Biochemist: This site poses a mixed problem. Arginines and aspartates sit close together around a greasy patch, so a binder has to match charges of both signs and still bury hydrophobic surface. The target is a STAS domain-containing protein from Amycolatopsis, and our binder is a helical miniprotein of 83 residues.
Target sequence: MVRIPGQRGVKVIGDVDLSTRDIWQSALESATADGASARLDLSQLAFIDARGTAMLVAAAPLTLTRPPAILRRMLTLLYPAEPATIVIEELEVS
Starting binder: NNSSKFLSIEAMIDAMILLLKEADALVDEFKDPDVKKIYEKVLKPFKKLIKNPNPTPEEAEKVLDKMIKALKKIRKIIKRLEQ

Folding the sequences together gives this model.
Amino acid sequence: MVRIPGQRGVKVIGDVDLSTRDIWQSALESATADGASARLDLSQLAFIDARGTAMLVAAAPLTLTRPPAILRRMLTLLYPAEPATIVIEELEVS
Amino acid sequence: NNSSKFLSIEAMIDAMILLLKEADALVDEFKDPDVKKIYEKVLKPFKKLIKNPNPTPEEAEKVLDKMIKALKKIRKIIKRLEQ
């Protein structure tokens, strides 16, 4: 995982799973520390497990930039009542 | 069609997500090395499937079968640990 210091958010790279949970928790704490907005750039997130998704939801409210399909699917399936606290931004339109 | 005879790749992935959620919780709660080993053996092919932009239904079904079998093994271990 890599932080982007010039932005008010965190860029996440690679996998979120059992082996990276401490790093994931630190990234979520950094993204929510600024107070002005909580933003995660997920364009290079390759995989996230169900526990990592639960940690993301617990850290809401958040803005997610370009989340991978697996995360969007998990949010829809496991957290259908949380649409107001997690905002998804996509750059490409059809 | 969503009948029990034919699952779409999307329905199979949903089933795998639900199985993964249970497995994640059991690994976290019991912290048993055998449970963790079984979990990691199915996580690898699931990650590979999710990262594939064009999976076949056969590839998805194979991973789903592996996850079902793995979770049955995990549940048996957990049942013995709770005795």
Which residues matter, and how solid is the evidence?

Structural biologist: Every structure and every outcome we discuss is computed; none has been measured. On the target, Arg21, Arg51 and Arg73 supply positive charge, Asp15, Asp17 and Asp49 negative charge, and Leu18, Phe47, Ile70, Met74, Leu77 and Leu78 the greasy surface. The binder meets them with helices 1 and 2. In the model, its Asp14 and Asp28 pair with target arginines, its Lys47 and Lys51 pair with target aspartates, and its Ile17 sits in the greasy patch.

Biochemist: Start with helix 1. True or false: the mutant carrying Glu10Asp and Lys21Arg is predicted to bind less tightly than the parent, here the starting design?

Structural biologist: False; it is predicted to bind more tightly, so both mutations carry forward. Glu10 only grazes the target's Arg73, whereas Asp10 forms a salt bridge with it and a hydrogen bond from its own backbone. Binder Ile13 also gains contact with Arg73. Residue 21 keeps its contacts with Ala50 and Leu78. The new charge pairing probably helps, but the two mutations are not separated.

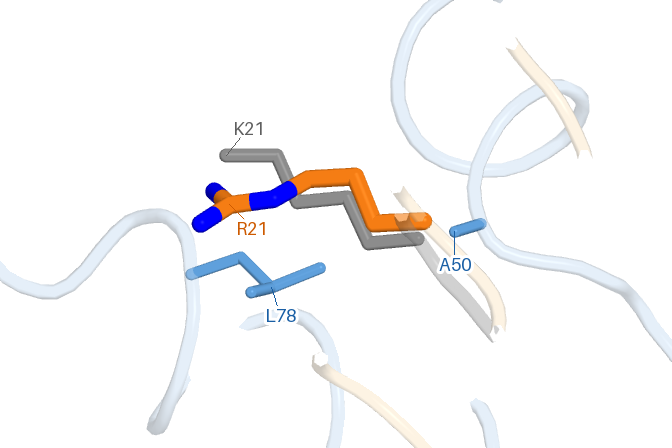
Lys21Arg on the binder, old side chain gray and new one orange, with target Ala50 and Leu78 in blue. In every panel, a dashed line is a polar contact in that particular model; only those that persist from model to model count as bonds in the text.

Biochemist: Now Arg21Met on helix 1 with Phe46Tyr on helix 2. If these were the only differences from the parent, would predicted binding remain the same?

Structural biologist: No, it would decrease. Yet the contacts don't explain why: Met21 still touches Ala50 and Leu78, and Tyr46 still lies against the target's Phe47. Perhaps the tyrosine's added polar group is unwelcome beside a greasy ring, but either mutation could be responsible. The parent stays.

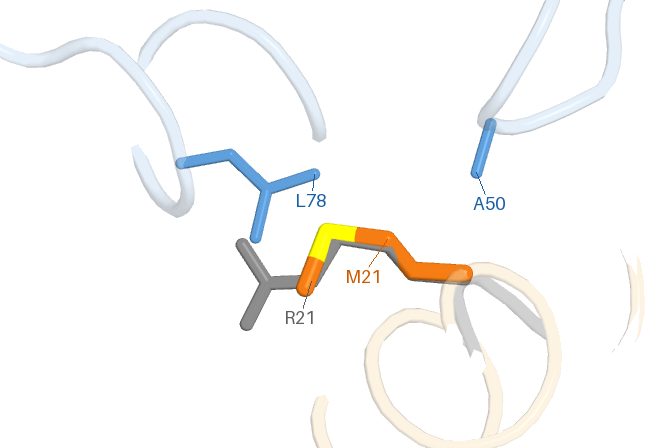
Arg21Met on the binder, with target Ala50 and Leu78.

Biochemist: Leu20Phe on helix 1 and Lys51Glu on helix 2: predicted gain, loss or no change?

Structural biologist: Loss. Phe20 keeps its neighbor's contact with the target's Asp49. Lys51, however, pairs with the target's Asp15 and touches Ala46, and Glu51 holds neither. A negative side chain facing an aspartate is a likely cause, though the pair leaves Leu20Phe under suspicion too. The parent is unchanged.

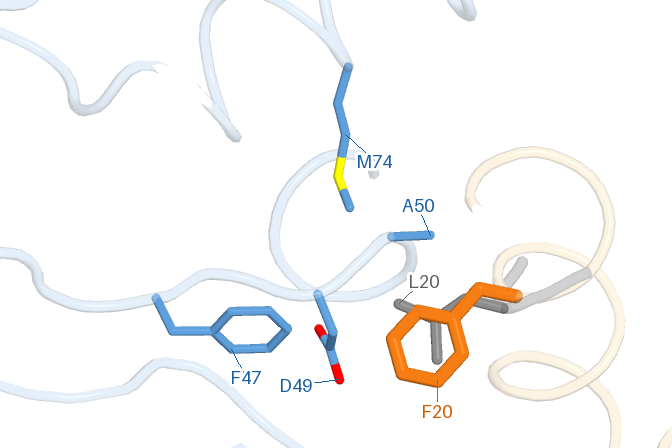
Leu20Phe on the binder, with target Phe47, Asp49, Ala50 and Met74.

Biochemist: Next, Asp24Tyr on helix 1 and Tyr39Glu on helix 2. Does this mutant bind the target less well than the parent, by prediction?

Structural biologist: Yes, much less well. Asp24 sits uncomfortably near the target's Asp49, but its side chain hydrogen-bonds to the backbone of Ala50 and Arg51. Tyr24 bonds to Asp49 instead and loses those backbone bonds. Tyr39 touches Leu18 and bonds to Asp49; Glu39 has no steady contact. Lost hydrogen bonds on both helices plausibly contribute, with the blame unassigned. The parent stays.

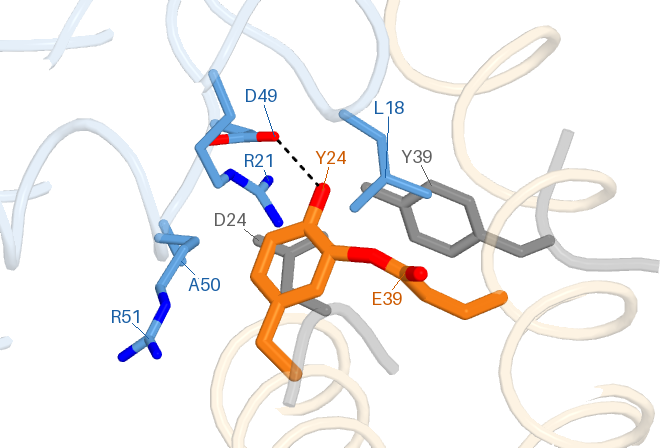
Asp24Tyr and Tyr39Glu on the binder, with target Leu18, Arg21, Asp49, Ala50 and Arg51.

Biochemist: What verdict would you give Val27Ile, on helix 1, together with Lys51Gln, on helix 2?

Structural biologist: Unfavorable; predicted binding goes down, and the parent stands. Ile27 keeps the contact with the target's Leu18. Gln51 swaps the salt bridge with Asp15 for a side-chain hydrogen bond to the backbone of Ala46. Losing a charge pair may cost more than that bond returns, but the mutations come together.

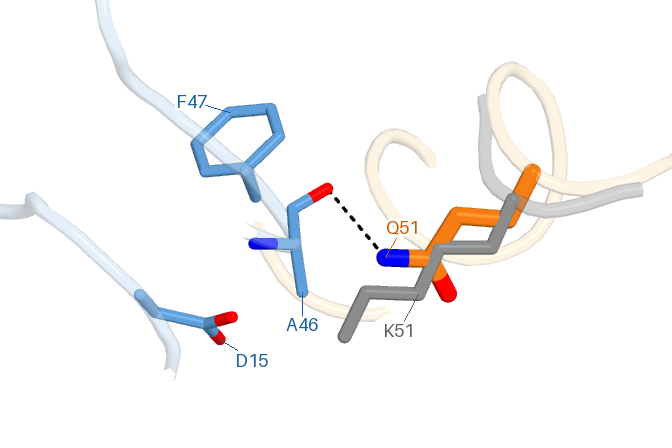
Lys51Gln on the binder, with target Asp15, Ala46 and Phe47.

Biochemist: True or false: the Ile17Trp and Lys47Arg mutant is predicted to bind less tightly than the parent?

Structural biologist: True, and by a wide margin. In the parent, Ile17 on helix 1 touches Ile70, Arg73, Met74, Leu77 and Leu78, while Lys47 on helix 2 pairs with Asp15 and Asp17. For the mutant, the model offers no binding arrangement it trusts, so there are no new contacts to read. Tryptophan may be too big for isoleucine's place; arginine at least keeps the charge. The parent stays.

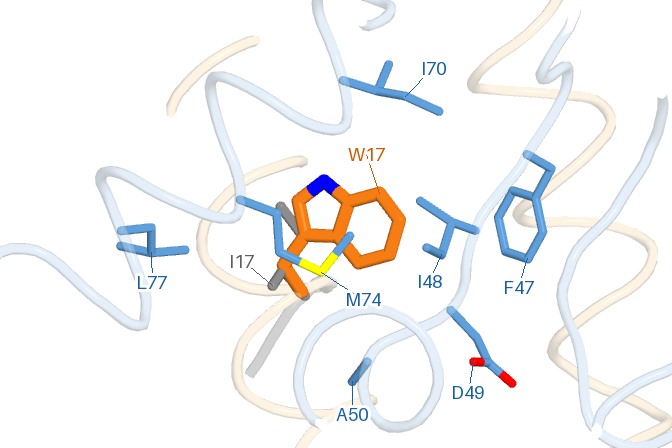
Ile17Trp on the binder, with target Phe47, Ile48, Asp49, Ala50, Ile70, Met74 and Leu77.

Biochemist: Lys31Glu lies in a loop of the binder. If it were the only difference from the parent, would predicted binding remain the same?

Structural biologist: Yes, about the same. Neither Lys31 nor Glu31 makes a steady contact with the target, so even a reversed charge seems to matter little here. The mutation is not carried forward.

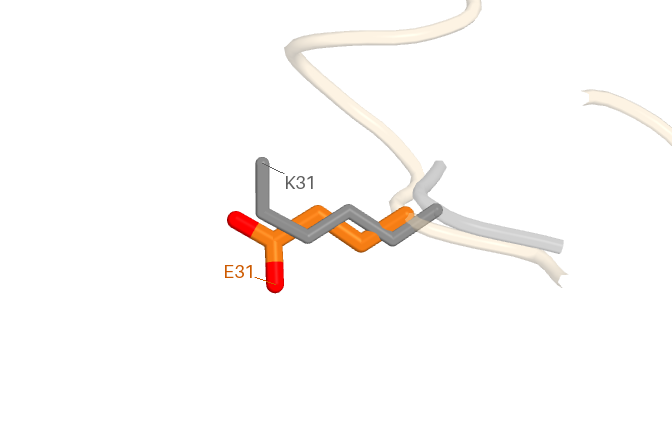
Lys31Glu on the binder, with no target residue close enough to be drawn.

Biochemist: Ile13Asp, on helix 1: predicted gain, loss or no change?

Structural biologist: Loss. Ile13 rests against the target's Arg73, and Asp13 only brushes it. Opposite charges might have paired, but the model shows no salt bridge, so the likely cost is the lost hydrophobic bulk. The parent keeps Ile13.

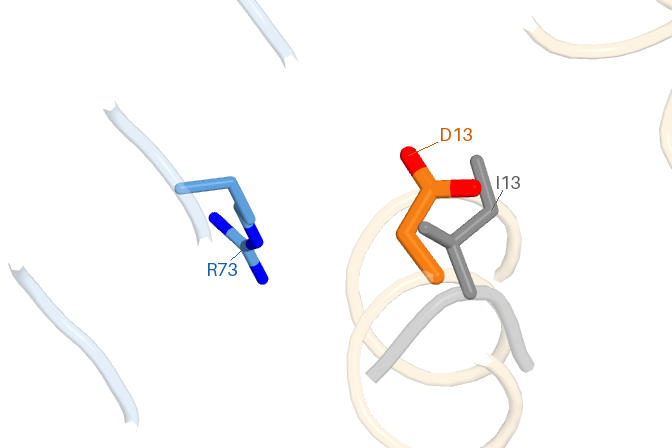
Ile13Asp on the binder, with target Arg73.

Biochemist: Does the Phe46Arg mutant, changed on helix 2, bind less well than the parent, by prediction?

Structural biologist: Yes, far less well. Phe46 lies against the target's Phe47; with Arg46 the model finds no placement it is sure of. Putting a charge where an aromatic ring met another is a plausible reason, and no second mutation confuses the result. The parent stays.

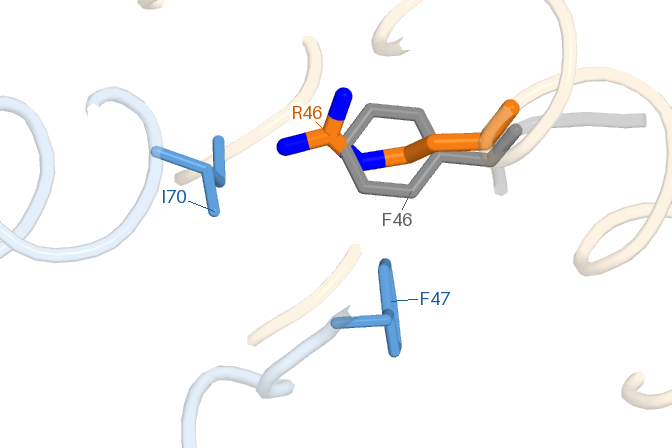
Phe46Arg on the binder, with target Phe47 and Ile70.

Biochemist: What verdict for Asp24Glu and Val27Ala, both on helix 1?

Structural biologist: Neutral; predicted binding is roughly flat, and the parent stays. Glu24 keeps the side-chain hydrogen bonds to the backbone of Ala50 and Arg51, and adds contact with Ala50. Ala27 gives up Val27's contact with Leu18, probably because it is smaller. Gains and losses may cancel, but this pair can't show it.

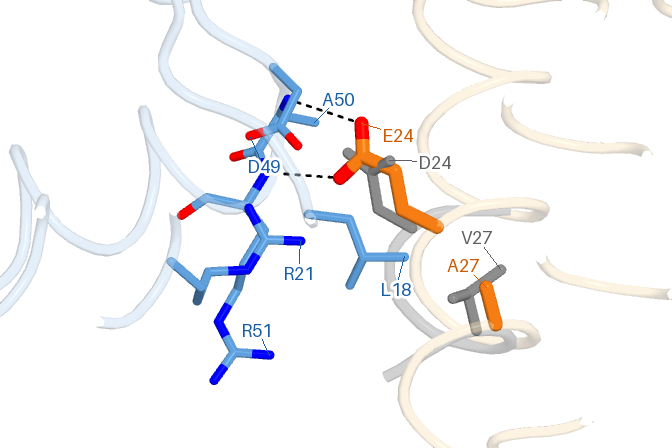
Asp24Glu and Val27Ala on the binder, with target Leu18, Arg21, Asp49, Ala50 and Arg51.

Biochemist: True or false: the Lys47Tyr mutant, changed on helix 2, is predicted to bind less tightly than the parent?

Structural biologist: True, much less tightly. Lys47 pairs with Asp15 and Asp17 and touches Phe47 on the target. Tyrosine brings no positive charge to those two aspartates, which probably hurts, and the model gives no reliable pose. This is a single mutation, so the loss belongs to it. Lys47 stays in the parent.

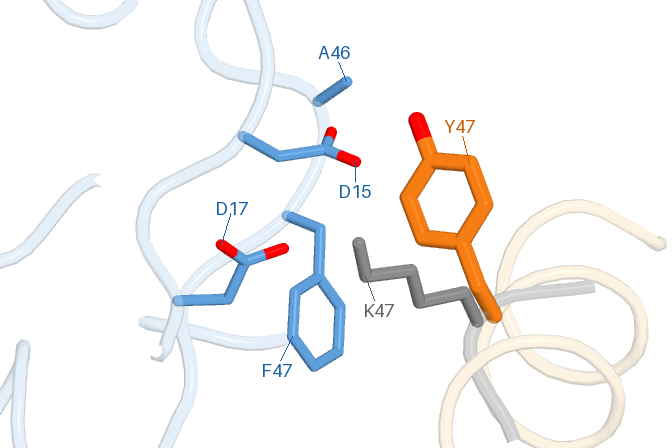
Lys47Tyr laid onto the earlier design's pose, with target Asp15, Asp17, Ala46 and Phe47.

Biochemist: Val27Leu on helix 1 with Phe46Val on helix 2. If these were the only differences, would predicted binding remain the same?

Structural biologist: No, it would decrease. Val46 loses the contact with the target's Phe47, and Leu27 only skims Leu18. Valine is smaller than phenylalanine and has no ring, so position 46 is the likelier culprit, though not a proven one. The parent holds.

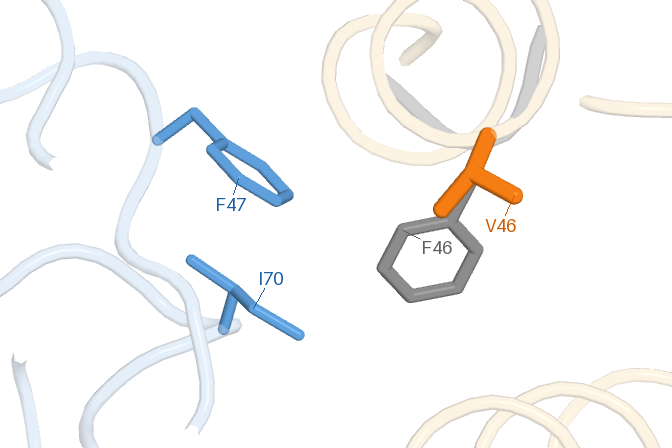
Phe46Val on the binder, with target Phe47 and Ile70.

Biochemist: Ile13Leu on helix 1 and Ile50Thr on helix 2: predicted gain, loss or no change?

Structural biologist: Gain, and both mutations join the parent. The contacts don't say why: Leu13 still rests on the target's Arg73, and Thr50 still touches Ile70. Leu13 does keep the hydrophobic character of the old residue, but neither mutation can claim the credit.

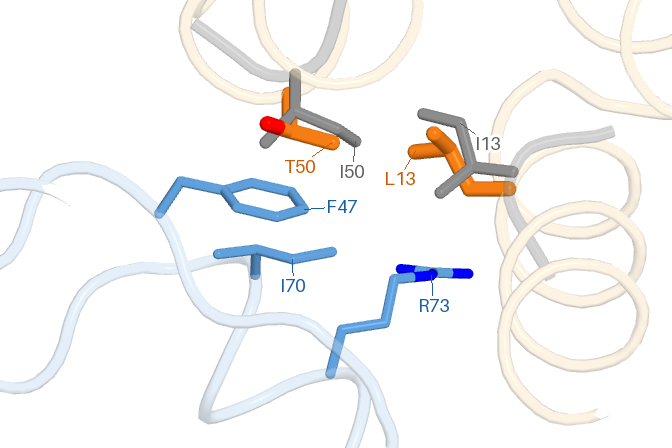
Ile50Thr and Ile13Leu on the binder, with target Phe47, Ile70 and Arg73.

Biochemist: Does the Lys36Leu mutant, changed on helix 2, bind less well than the new parent, by prediction?

Structural biologist: No, about as well. Lys36 touches the target's Leu18, and Leu36 makes even less of that contact. It appears to be a minor one, with no charge partner to lose. The parent keeps Lys36.

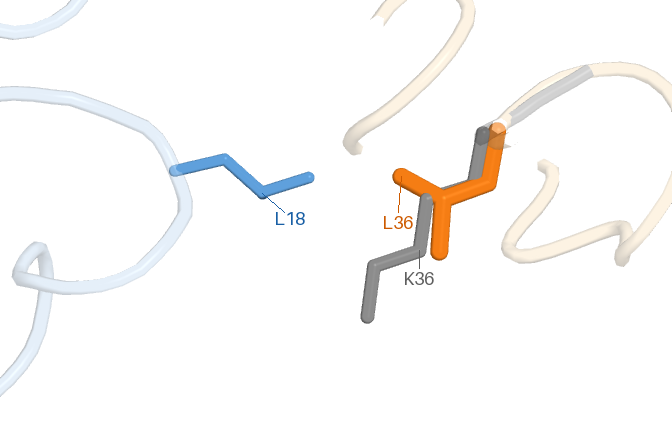
Lys36Leu on the binder, with target Leu18.

Biochemist: What verdict for Asp24Glu by itself, on helix 1?

Structural biologist: Favorable; predicted binding goes up, and Glu24 enters the parent. It keeps the side-chain hydrogen bonds to the backbone of Ala50 and Arg51 and gains contact with Ala50, perhaps because it is longer. It remains near Asp49, a like charge, and Val27 and Tyr39 lose contact with Leu18, so the contacts explain the gain only in part.

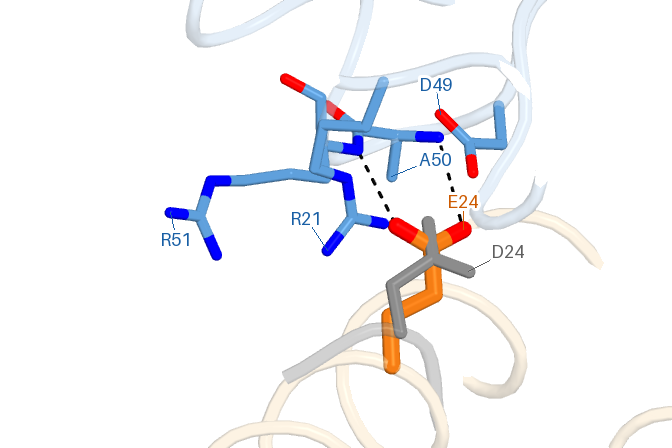
Asp24Glu on the binder, with target Arg21, Asp49, Ala50 and Arg51.

Biochemist: True or false: the mutant with Asp14Phe and Ile17Gly, both on helix 1, is predicted to bind less tightly than the parent?

Structural biologist: True, far less tightly. Asp14 pairs with the target's Arg73, and Ile17 fills the greasy patch. Phenylalanine has no charge and glycine no side chain to bury, so both may hurt. The model settles on no trustworthy pose, and the parent stays.

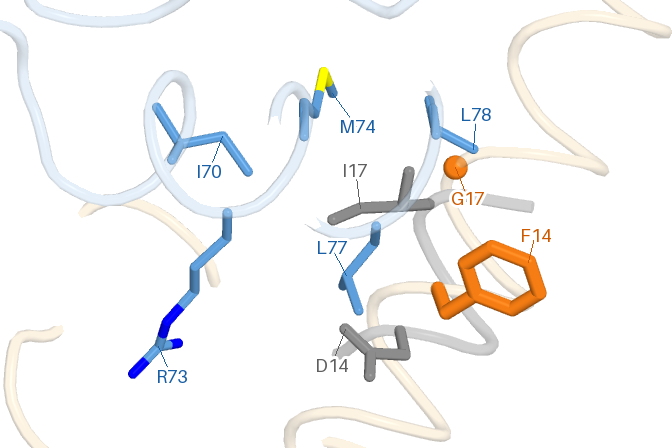
Ile17Gly and Asp14Phe on the binder, with target Ile70, Arg73, Met74, Leu77 and Leu78.

Biochemist: Asp14Trp and Asp28Trp, again on helix 1. If these were the only differences, would predicted binding remain the same?

Structural biologist: No, it would decrease. Trp14 still touches Leu77 but loses the salt bridge with Arg73. Trp28 touches Arg21 but loses the salt bridges with Arg21 and Arg51. Removing two negative charges that face arginines is a reasonable explanation, with the shares unknown. The parent stays.

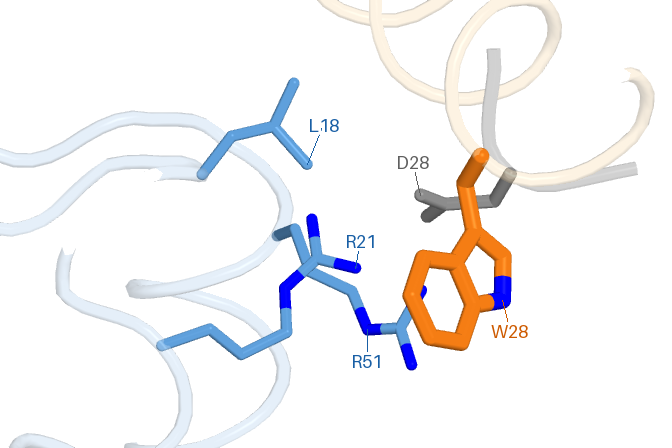
Asp28Trp on the binder, with target Leu18, Arg21 and Arg51.

Biochemist: Leu13Gln on helix 1 and Lys47Arg on helix 2: predicted gain, loss or no change?

Structural biologist: Loss, a large one. Leu13 rests on Arg73, and Lys47 pairs with Asp15 and Asp17; the mutant has no dependable pose to compare. Glutamine puts a polar group where a hydrophobic one sat, which may matter, but Lys47Arg could be equally to blame. The parent is unchanged.

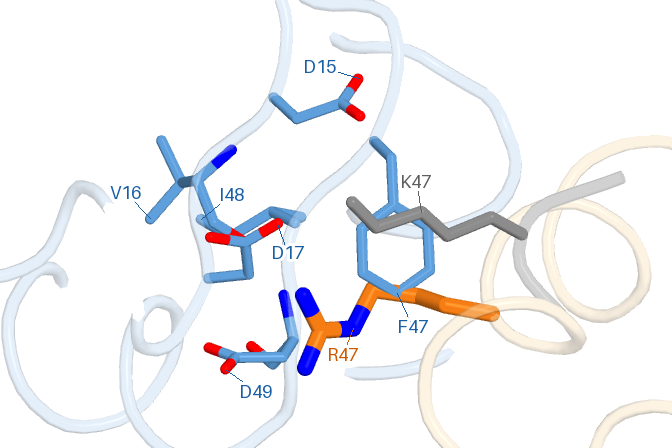
Lys47Arg laid onto the earlier design's pose, with target Asp15, Val16, Asp17, Phe47, Ile48 and Asp49.

Biochemist: So which design finishes as the best?

Structural biologist: The one with Glu10Asp, Lys21Arg, Ile13Leu, Ile50Thr and Asp24Glu, predicted to bind far better than the starting design.
Final binder: NNSSKFLSIDAMLDAMILLLREAEALVDEFKDPDVKKIYEKVLKPFKKLTKNPNPTPEEAEKVLDKMIKALKKIRKIIKRLEQ

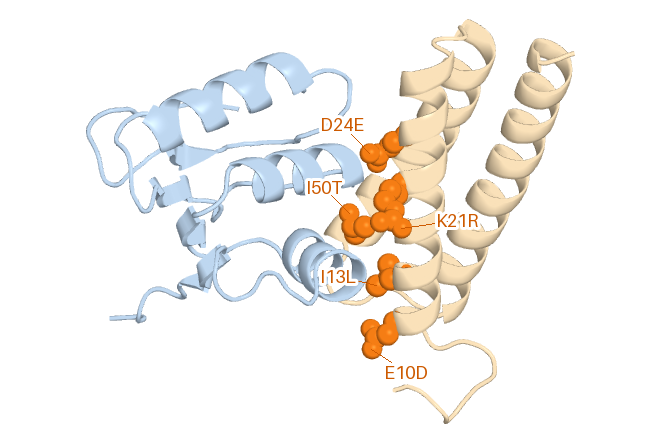
The whole final complex, target pale blue and binder pale orange, with the side chains that differ from the start as orange spheres.

Biochemist: What does this target want from a binder?

Structural biologist: The predictions favor matched charges around a greasy center. Toward the target's arginines, they favor acids at 10, 14 and 28, though those positions are only tested in pairs. Toward Asp15 and Asp17, they favor lysine at 47: tyrosine fails there alone, and arginine fails twice, each time with a partner mutation. Lysine also looks best at 51, where glutamate and glutamine both sit in weaker pairs. At 24, glutamate improves on aspartate when tested alone.

For the greasy part, keep a hydrophobic side chain at 13, since aspartate alone weakens predicted binding. Keep isoleucine at 17, where tryptophan and glycine each appear in failed pairs, and phenylalanine at 46, where arginine alone is very damaging. Positions 31 and 36 tolerate change. Above all, avoid swapping a paired charge for a neutral or opposite one, or putting a charge where a hydrophobic residue is buried.